The target is the cyclic diguanosine monophosphate-binding protein from Gammaproteobacteria.

Target sequence: MEDKRLFQRVLFSHDAKLIIAEQQWSTQILDLSLHGFLCTEPSLFPADTGDHVQLELKLGDEHIIKMNAIIAHVDKHMLGMKCHHIDLDSIAELKRLMQLNIANEELLNRDITQLAR

Starting minibinder sequence: SFFIVIFLGNTPESRLMSFLAAALVIAYYQGAESETIRLLIEFRQEFSQLLKSQEEFDKEKAREFVERKIREYKDEEVRKILRKLAEIIARQ

A model of the two together, with the target as the first chain:
């Protein structure tokens, strides 16, 4: 990864569901991009690196993001997910989410920059 | 350096929780110890529960909760994050 400006993520705290073979586990999404997402590992989560899972993120009744992902990392109580497939409606919703936050980020970015080493 | 797009809601609660999500992501990618990550996940869960228990955002209760947790945790990285959170609460 030679140009970090291409590494964009939406940071938010939101409940979501991970779905495997019609079973659901609750998780918390911490970041999300077209490349994948980071989330907390659910209790007794039955999957490991290389397994396929489906993300369902409901931001509202008509604002749903669905992504088929592959578990890339299981580490430190976190799951790192690589996007395998995301449909056009979900891509549009993700882009809408990114646009909603542009104007309000300055103060939080300053606070966050102070935490980066 | 890297660029992060941040989702901010319109409420104090969403701003505080977005800060915690960012702090957790940054700590994780910077190689924080597993215990530090566990404590941040734990704090986030407890703080979210506190915020949900309020009919309206109660700044003083939020500040008191964070300050108590700062005294309880020994992990300096967690304490640093919580001190910044307390500053953000004061601005609400």
């Amino acid at each position: 990864m030679e140009d970090k400006r291409l590494f964009q993520r939406v940071l938010f705290s939101h409940d979501a569901k991970l779905i495997i073979a019609e079973q659901q586990w609750s998780t918390q999404i911490l970041d999300l991009s077209l490349h994948g997402f980071l989330c907390t590992e659910p209790s007794l989560f039955p999957a490991d690196t290389g397994d396929h899972v489906q993300l369902e993120l409901k931001l509202g009744d008509e604002h749903i993001i669905k992504m088929n992902a592959i578990i890339a990392h299981v580490d430190k109580h976190m799951l790192g997910m690589k996007c395998h497939h995301i449909d056009l409606d979900s891509i549009a919703e993700l882009k809408r989410l990114m646009q909603l936050n542009i104007a309000n980020e300055e103060l939080l970015n300053r606070d966050i920059t102070q935490l980066a080493r | 350096s890297f660029f992060i797009v941040i989702f901010l809601g319109n409420t104090p609660e969403s701003r505080l929780m977005s800060f915690l999500a960012a702090a957790l992501v940054i700590a994780y990618y910077q190689g924080a110890e597993s215990e530090t990550i566990r404590l941040l996940i734990e704090f986030r869960q407890e703080f979210s529960q506190l915020l949900k228990s309020q009919e309206e955002f109660d700044k003083e209760k939020a500040r008191e909760f964070v300050e108590r947790k700062i005294r309880e945790y020994k992990d300096e990285e967690v304490r640093k994050i919580l001190r910044k959170l307390a500053e953000i609460i004061a601005r609400q």

Every structure and effect here was computed, by comparing predicted interfaces, and none was measured.

The first candidate changed binder Phe2 to Asp and Ser48 to Lys. Phe2 had rested in a loop against target Lys4, while helical Ser48 had no lasting partner. The variant was predicted to bind more avidly than the parent sequence. Asp2 only grazed the target, but Lys48 formed a salt bridge with target Asp15, and binder Ile4 gained backbone hydrogen bonds to target Arg9 and Leu11. Either the charge pair or the strand pairing could have helped, and both mutations were kept.

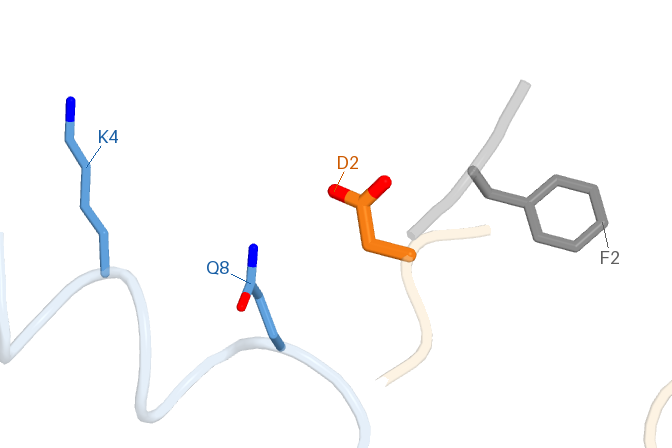
Phe2 to Asp near target Lys4 and Gln8, with the old side chain gray, the new one orange and target residues blue. Each close-up shows one of several predicted models, with close polar atoms joined by dashes; the discussion ignores those that don't recur across predictions.

Next, in the binder's first helix, Ala23 went to Tyr and Val25 to Ile. Ala23 had brushed target Leu115, and Val25 had nestled among target Leu11, Leu30 and Leu38. Predicted binding worsened, and the pair was dropped. Ile25 kept the same leucines. Tyr23 leaned on target Leu115, but binder Phe19 lost that contact and binder Lys84 lost its salt bridge to target Asp111. The added bulk may have displaced useful neighbors.

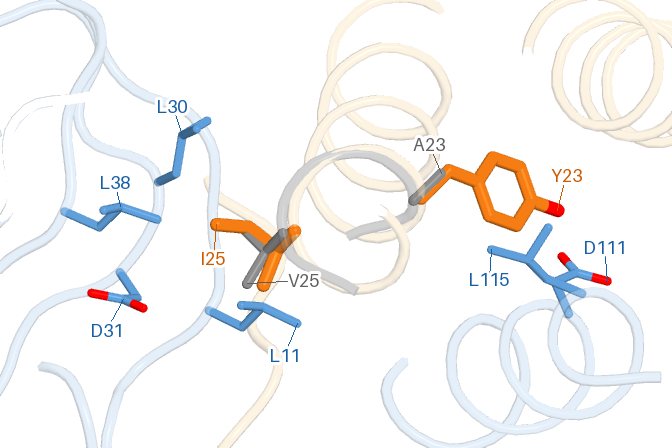
Val25 to Ile and Ala23 to Tyr, with target Leu11, Leu30, Leu38 and Leu115.

On the binder's strand, Phe3, which lay against target Arg9 and Leu11, was changed to Met. The predicted verdict was an equivalent binder, so Phe3 stayed. Met3 held only the leucine, suggesting that a flexible hydrophobic side chain could stand in for the ring.

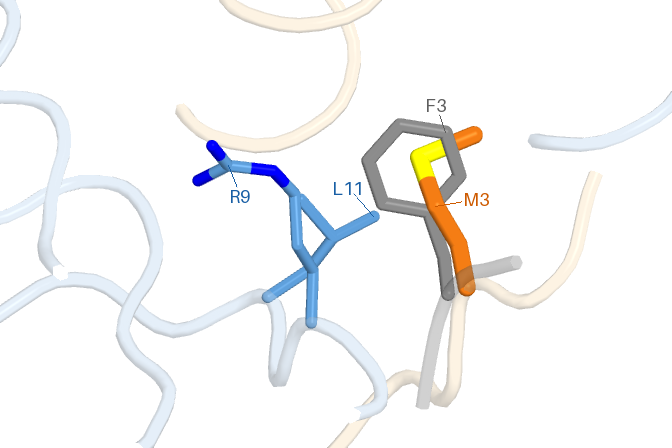
Phe3 to Met beside target Arg9 and Leu11.

Then came Tyr28 to Phe, in the first helix. The tyrosine had sat against target Leu38, Lys76 and Met78 and hydrogen bonded to target His73. With this mutation, modelled binding appeared unaffected, and the parent sequence stood. Phe28 lost the hydrogen bond but kept the packing and added target Asp75, so the hydroxyl seemed dispensable.

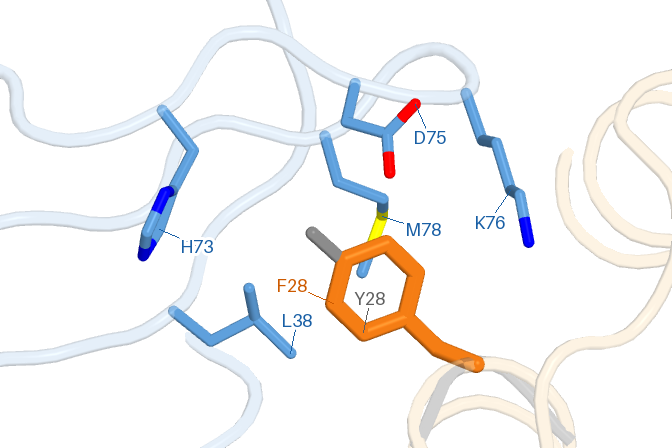
Tyr28 to Phe among target Leu38, His73, Asp75, Lys76 and Met78.

Another candidate combined Tyr29 to Lys with Arg91 to Trp. Tyr29 had hydrogen bonded to target Arg9 and Asp31 and touched target Leu38. Arg91, in the binder's fourth helix, had met target Leu107 and formed a salt bridge with target Asp111. The variant kept its predicted affinity and was not adopted. Lys29 put a positive charge near target Arg9, and Trp91 found no stable partner. The contacts did not explain why this cost so little.

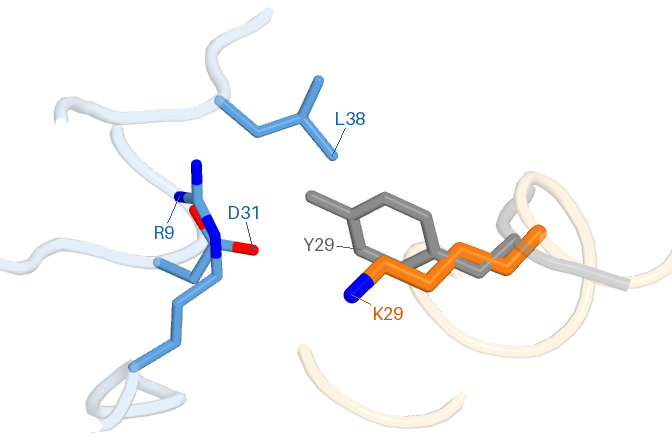
Tyr29 to Lys near target Arg9, Asp31 and Leu38.

Tyr28 to Arg was then paired with Ile37 to Arg. Tyr28 had covered target Leu38 and, with Ile37 from the binder's second helix, had shared target Lys76 and Met78. This variant was expected to bind far less avidly than the parent sequence and was discarded. No reliable bound structure emerged. Two positive charges were probably ill suited to a greasy patch bordered by a lysine.

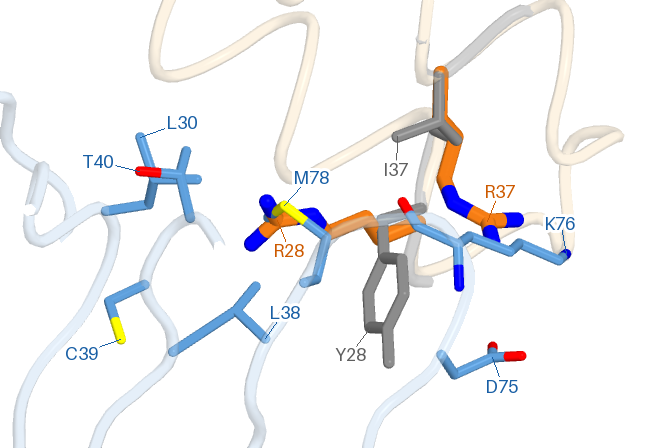
Tyr28 to Arg and Ile37 to Arg, laid onto the parent sequence's pose, with target Leu38, Lys76 and Met78.

Two loop mutations followed, Phe7 to Leu and Ala32 to Gln. Phe7 had touched target Leu108, and the backbone of Ala32 had hydrogen bonded to target Lys76. Predicted binding held, and neither was retained. Leu7 settled on target Ile102, exchanging one hydrophobic partner for another. Gln32 kept the hydrogen bond, as one would expect of a bond made by the backbone.

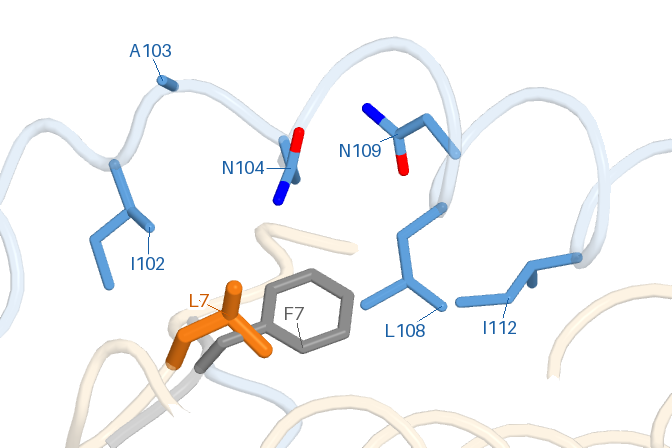
Phe7 to Leu near target Ile102, Leu108 and Ile112.

The next candidate changed Gly9 to Leu and Phe19 to Asn. Gly9, in a loop, had no regular contact, whereas Phe19 spread from the first helix across target Leu108, Asp111, Ile112 and Leu115. The computed verdict was an impaired binder, and it was set aside. Leu9 scarcely reached the target. Asn19 hydrogen bonded to target Asp111 but let go of target Leu108 and Ile112, and the binder shifted, losing some strand pairing. A polar bond may have been poor compensation for the hydrophobic cover.

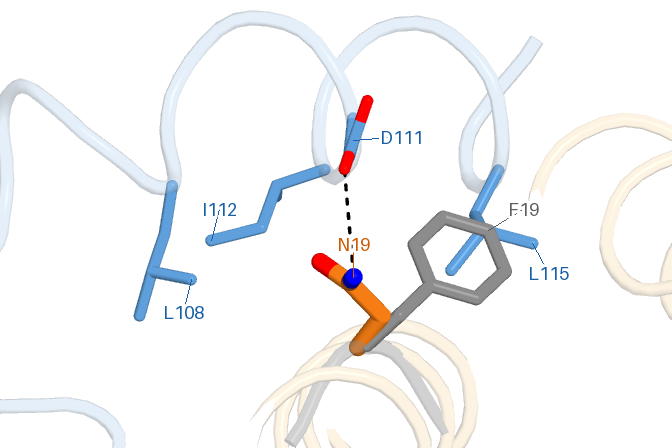
Phe19 to Asn with target Leu108, Asp111, Ile112 and Leu115.

Phe7 to Leu returned, now with Tyr29 to Glu. As before, Phe7 had touched target Leu108, and Tyr29 had contacted target Arg9, Asp31 and Leu38. In the presence of these mutations, predicted binding appeared greatly enhanced, and the variant became the parent sequence. Leu7 lay against target Glu105, and Glu29 formed a salt bridge with target Arg9, despite the like charge of target Asp31 nearby. Since Leu7 had appeared in a neutral pair, that bridge was the likelier cause, although Glu29 was never tested alone.

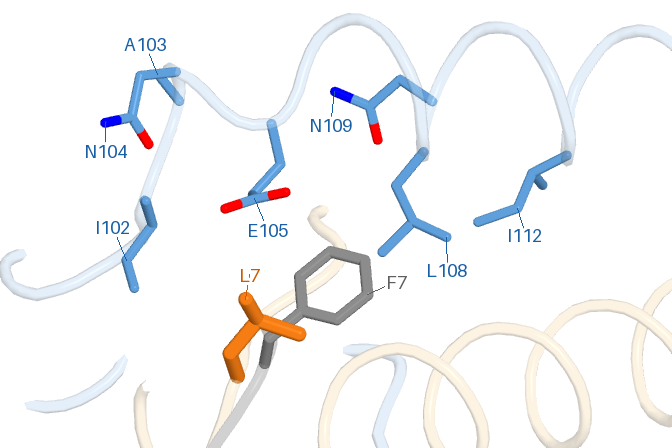
Phe7 to Leu near target Ile102, Glu105 and Leu108.

Binder Arg91, still bridged to target Asp111, was next changed to Gln. The variant retained its predicted affinity, so Arg91 remained. Gln91 hardly reached the aspartate. The bridge apparently contributed little, as is common for charge pairs exposed to water.

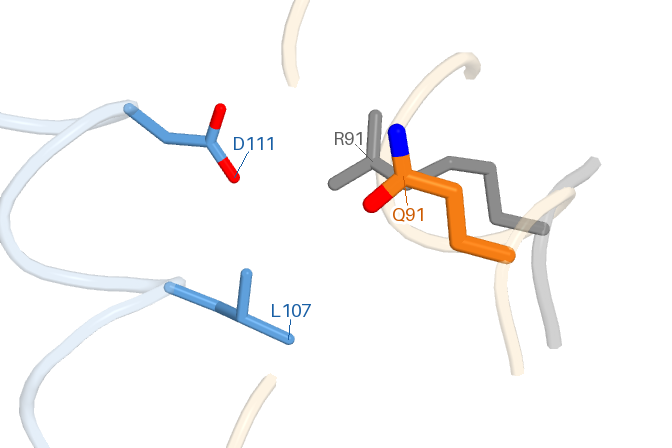
Arg91 to Gln beside target Leu107 and Asp111.

In the binder's second helix, Arg44 to Val replaced a residue that had hydrogen bonded to target Ser13. The variant was predicted to bind more avidly than the parent sequence and took its place. Val44 only skimmed the serine, but binder Met17 now touched it, and binder Lys48 hydrogen bonded to target Gln28. Removing the long, charged arginine may have let these neighbors settle.

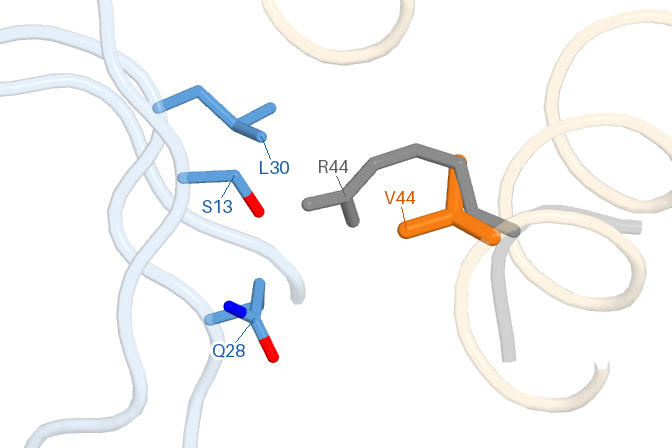
Arg44 to Val near target Ser13, Gln28 and Leu30.

Then Val5 went to Ile and Tyr28 to Gln. Val5, on the strand, had lightly touched several target residues, including Leu11, Leu108 and Ile112. Tyr28 had contacted target Leu38, His73, Asp75, Lys76 and Met78. Predicted binding worsened sharply, and both were rejected. Ile5 pressed on target Leu108, Asn109 and Ile112, while Gln28 kept only target Leu38 and Met78. Given that Phe had been tolerated at 28, losing the ring was a plausible cause, though crowding by Ile5 could not be excluded.

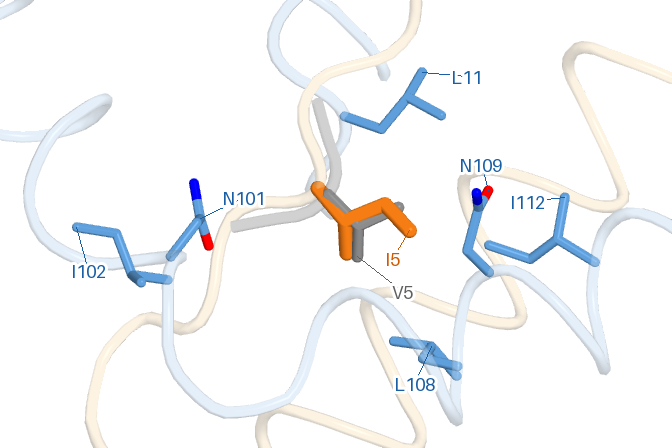
Val5 to Ile among target Leu11, Leu108, Asn109 and Ile112.

Ala22 to Phe was tried alongside Arg91 to Phe. Ala22 had faced target Ile112 from the first helix, and Arg91 had paired with target Asp111. The predicted verdict was a severely impaired binder, which went no further. Phe91 made no lasting contact. Phe22 reached target Leu11, Ile112 and Leu115, but binder Ile6 lost its backbone hydrogen bond to target Leu11 and its packing against target Leu97 and Ile102. Since position 91 had tolerated other changes, the ring at 22 probably wedged the surfaces apart.

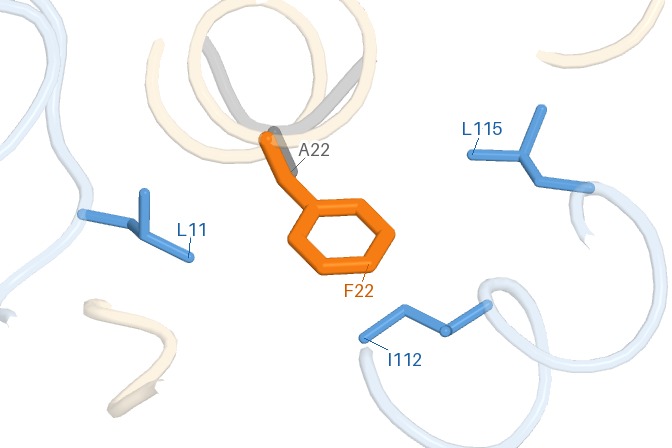
Ala22 to Phe with target Leu11, Ile112 and Leu115.

Binder Ile41, lying in the second helix against target Thr40 and His77, was changed to Tyr. With this mutation, modelled binding appeared greatly diminished, so Ile41 stayed. Tyr41 kept only the threonine, and binder Gly31 lost its backbone hydrogen bond to target Lys76. The ring was probably too large for the site.

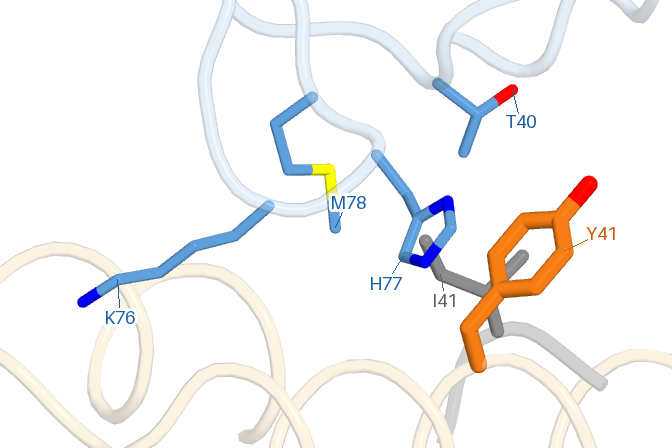
Ile41 to Tyr near target Thr40, Lys76, His77 and Met78.

Val44, in faint contact with target Ser13, was then changed to His. This variant gained predicted affinity and became the parent sequence. His44 hydrogen bonded to the serine and rested against target Gln28. Arginine had bonded to that serine too, so the advantage may have lain in doing so with a compact, largely uncharged side chain.

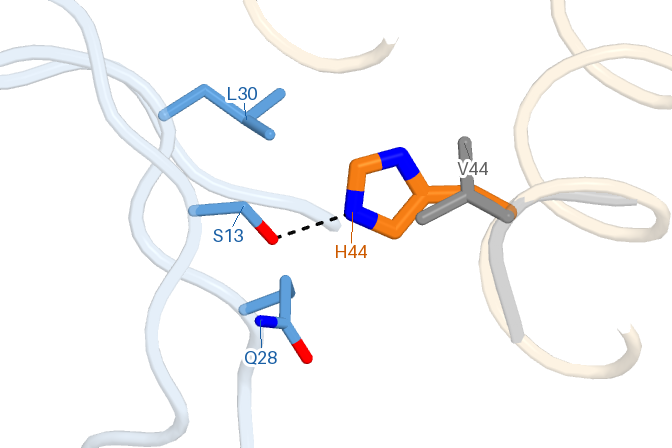
Val44 to His with target Ser13, Gln28 and Leu30.

Ala23 to Gln revisited the binder residue that brushed target Leu115. The variant was expected to bind less avidly than the parent sequence and was dropped. Gln23 reached target Ala116, but binder Phe19 lost target Leu108 and binder Ala22 lost target Ile112. As with Tyr here, a larger side chain seemed to disturb the surrounding packing.

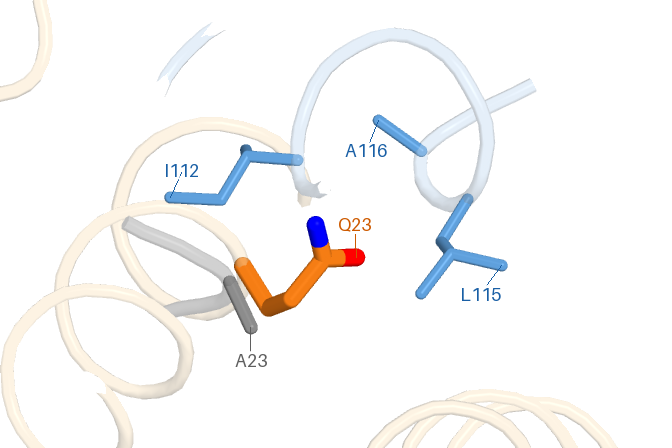
Ala23 to Gln near target Ile112, Leu115 and Ala116.

Val25 to Glu changed the binder residue cradled by target Leu11, Leu30 and Leu38. Predicted binding worsened greatly, and Val25 was retained. Glu25 formed a salt bridge with target Arg9, but gave up two of the leucines and sat close to negatively charged target Asp31. The bridge probably could not repay the cost of putting a charge in a hydrophobic site.

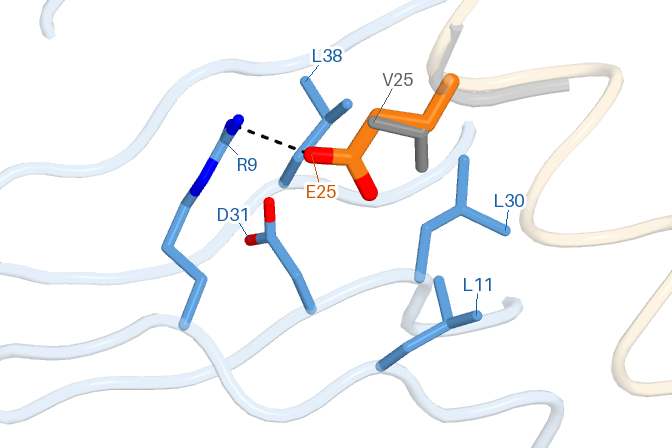
Val25 to Glu among target Arg9, Leu11, Leu30, Asp31 and Leu38.

The best design overall carried Phe2 to Asp, Phe7 to Leu, Tyr29 to Glu, Arg44 to His and Ser48 to Lys. It was predicted to bind far better than the starting design, with a confidently modelled interface.

Final sequence: SDFIVILLGNTPESRLMSFLAAALVIAYEQGAESETIRLLIEFHQEFKQLLKSQEEFDKEKAREFVERKIREYKDEEVRKILRKLAEIIARQ

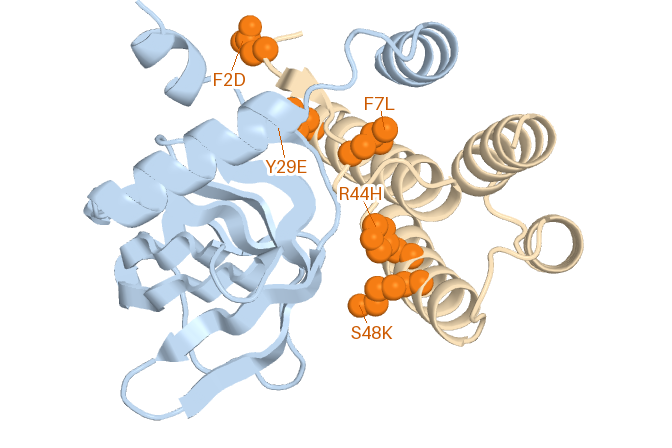
The whole final complex, with the target pale blue, the binder pale orange and side chains that differ from the start as orange spheres.

So what did this target want? The predictions favored a binder whose backbone, around positions 2 to 6, paired with the target strand at Arg9 and Leu11. They favored a hydrophobic face on the binder's first helix: Phe19 over target Leu108, Ile112 and Leu115, small residues at 22 and 23, Val25 among the three target leucines, and an aromatic ring at 28 against target Leu38, Lys76 and Met78. On the second helix, they favored keeping Ile37 and Ile41 near target Met78.

Around that core, the favored designs had polar partners: binder Glu29 for target Arg9, His44 for target Ser13 and Lys48 for target Asp15. Binder positions 3 and 91 appeared forgiving. The predictions argued against bulk at 22, 23 and 41 and against polar or charged residues at 19, 25, 28 and 37, although only the lessons at 23, 25 and 41 came from single mutations. New contacts were generally not favored when they came at the expense of the hydrophobic packing or the strand pairing.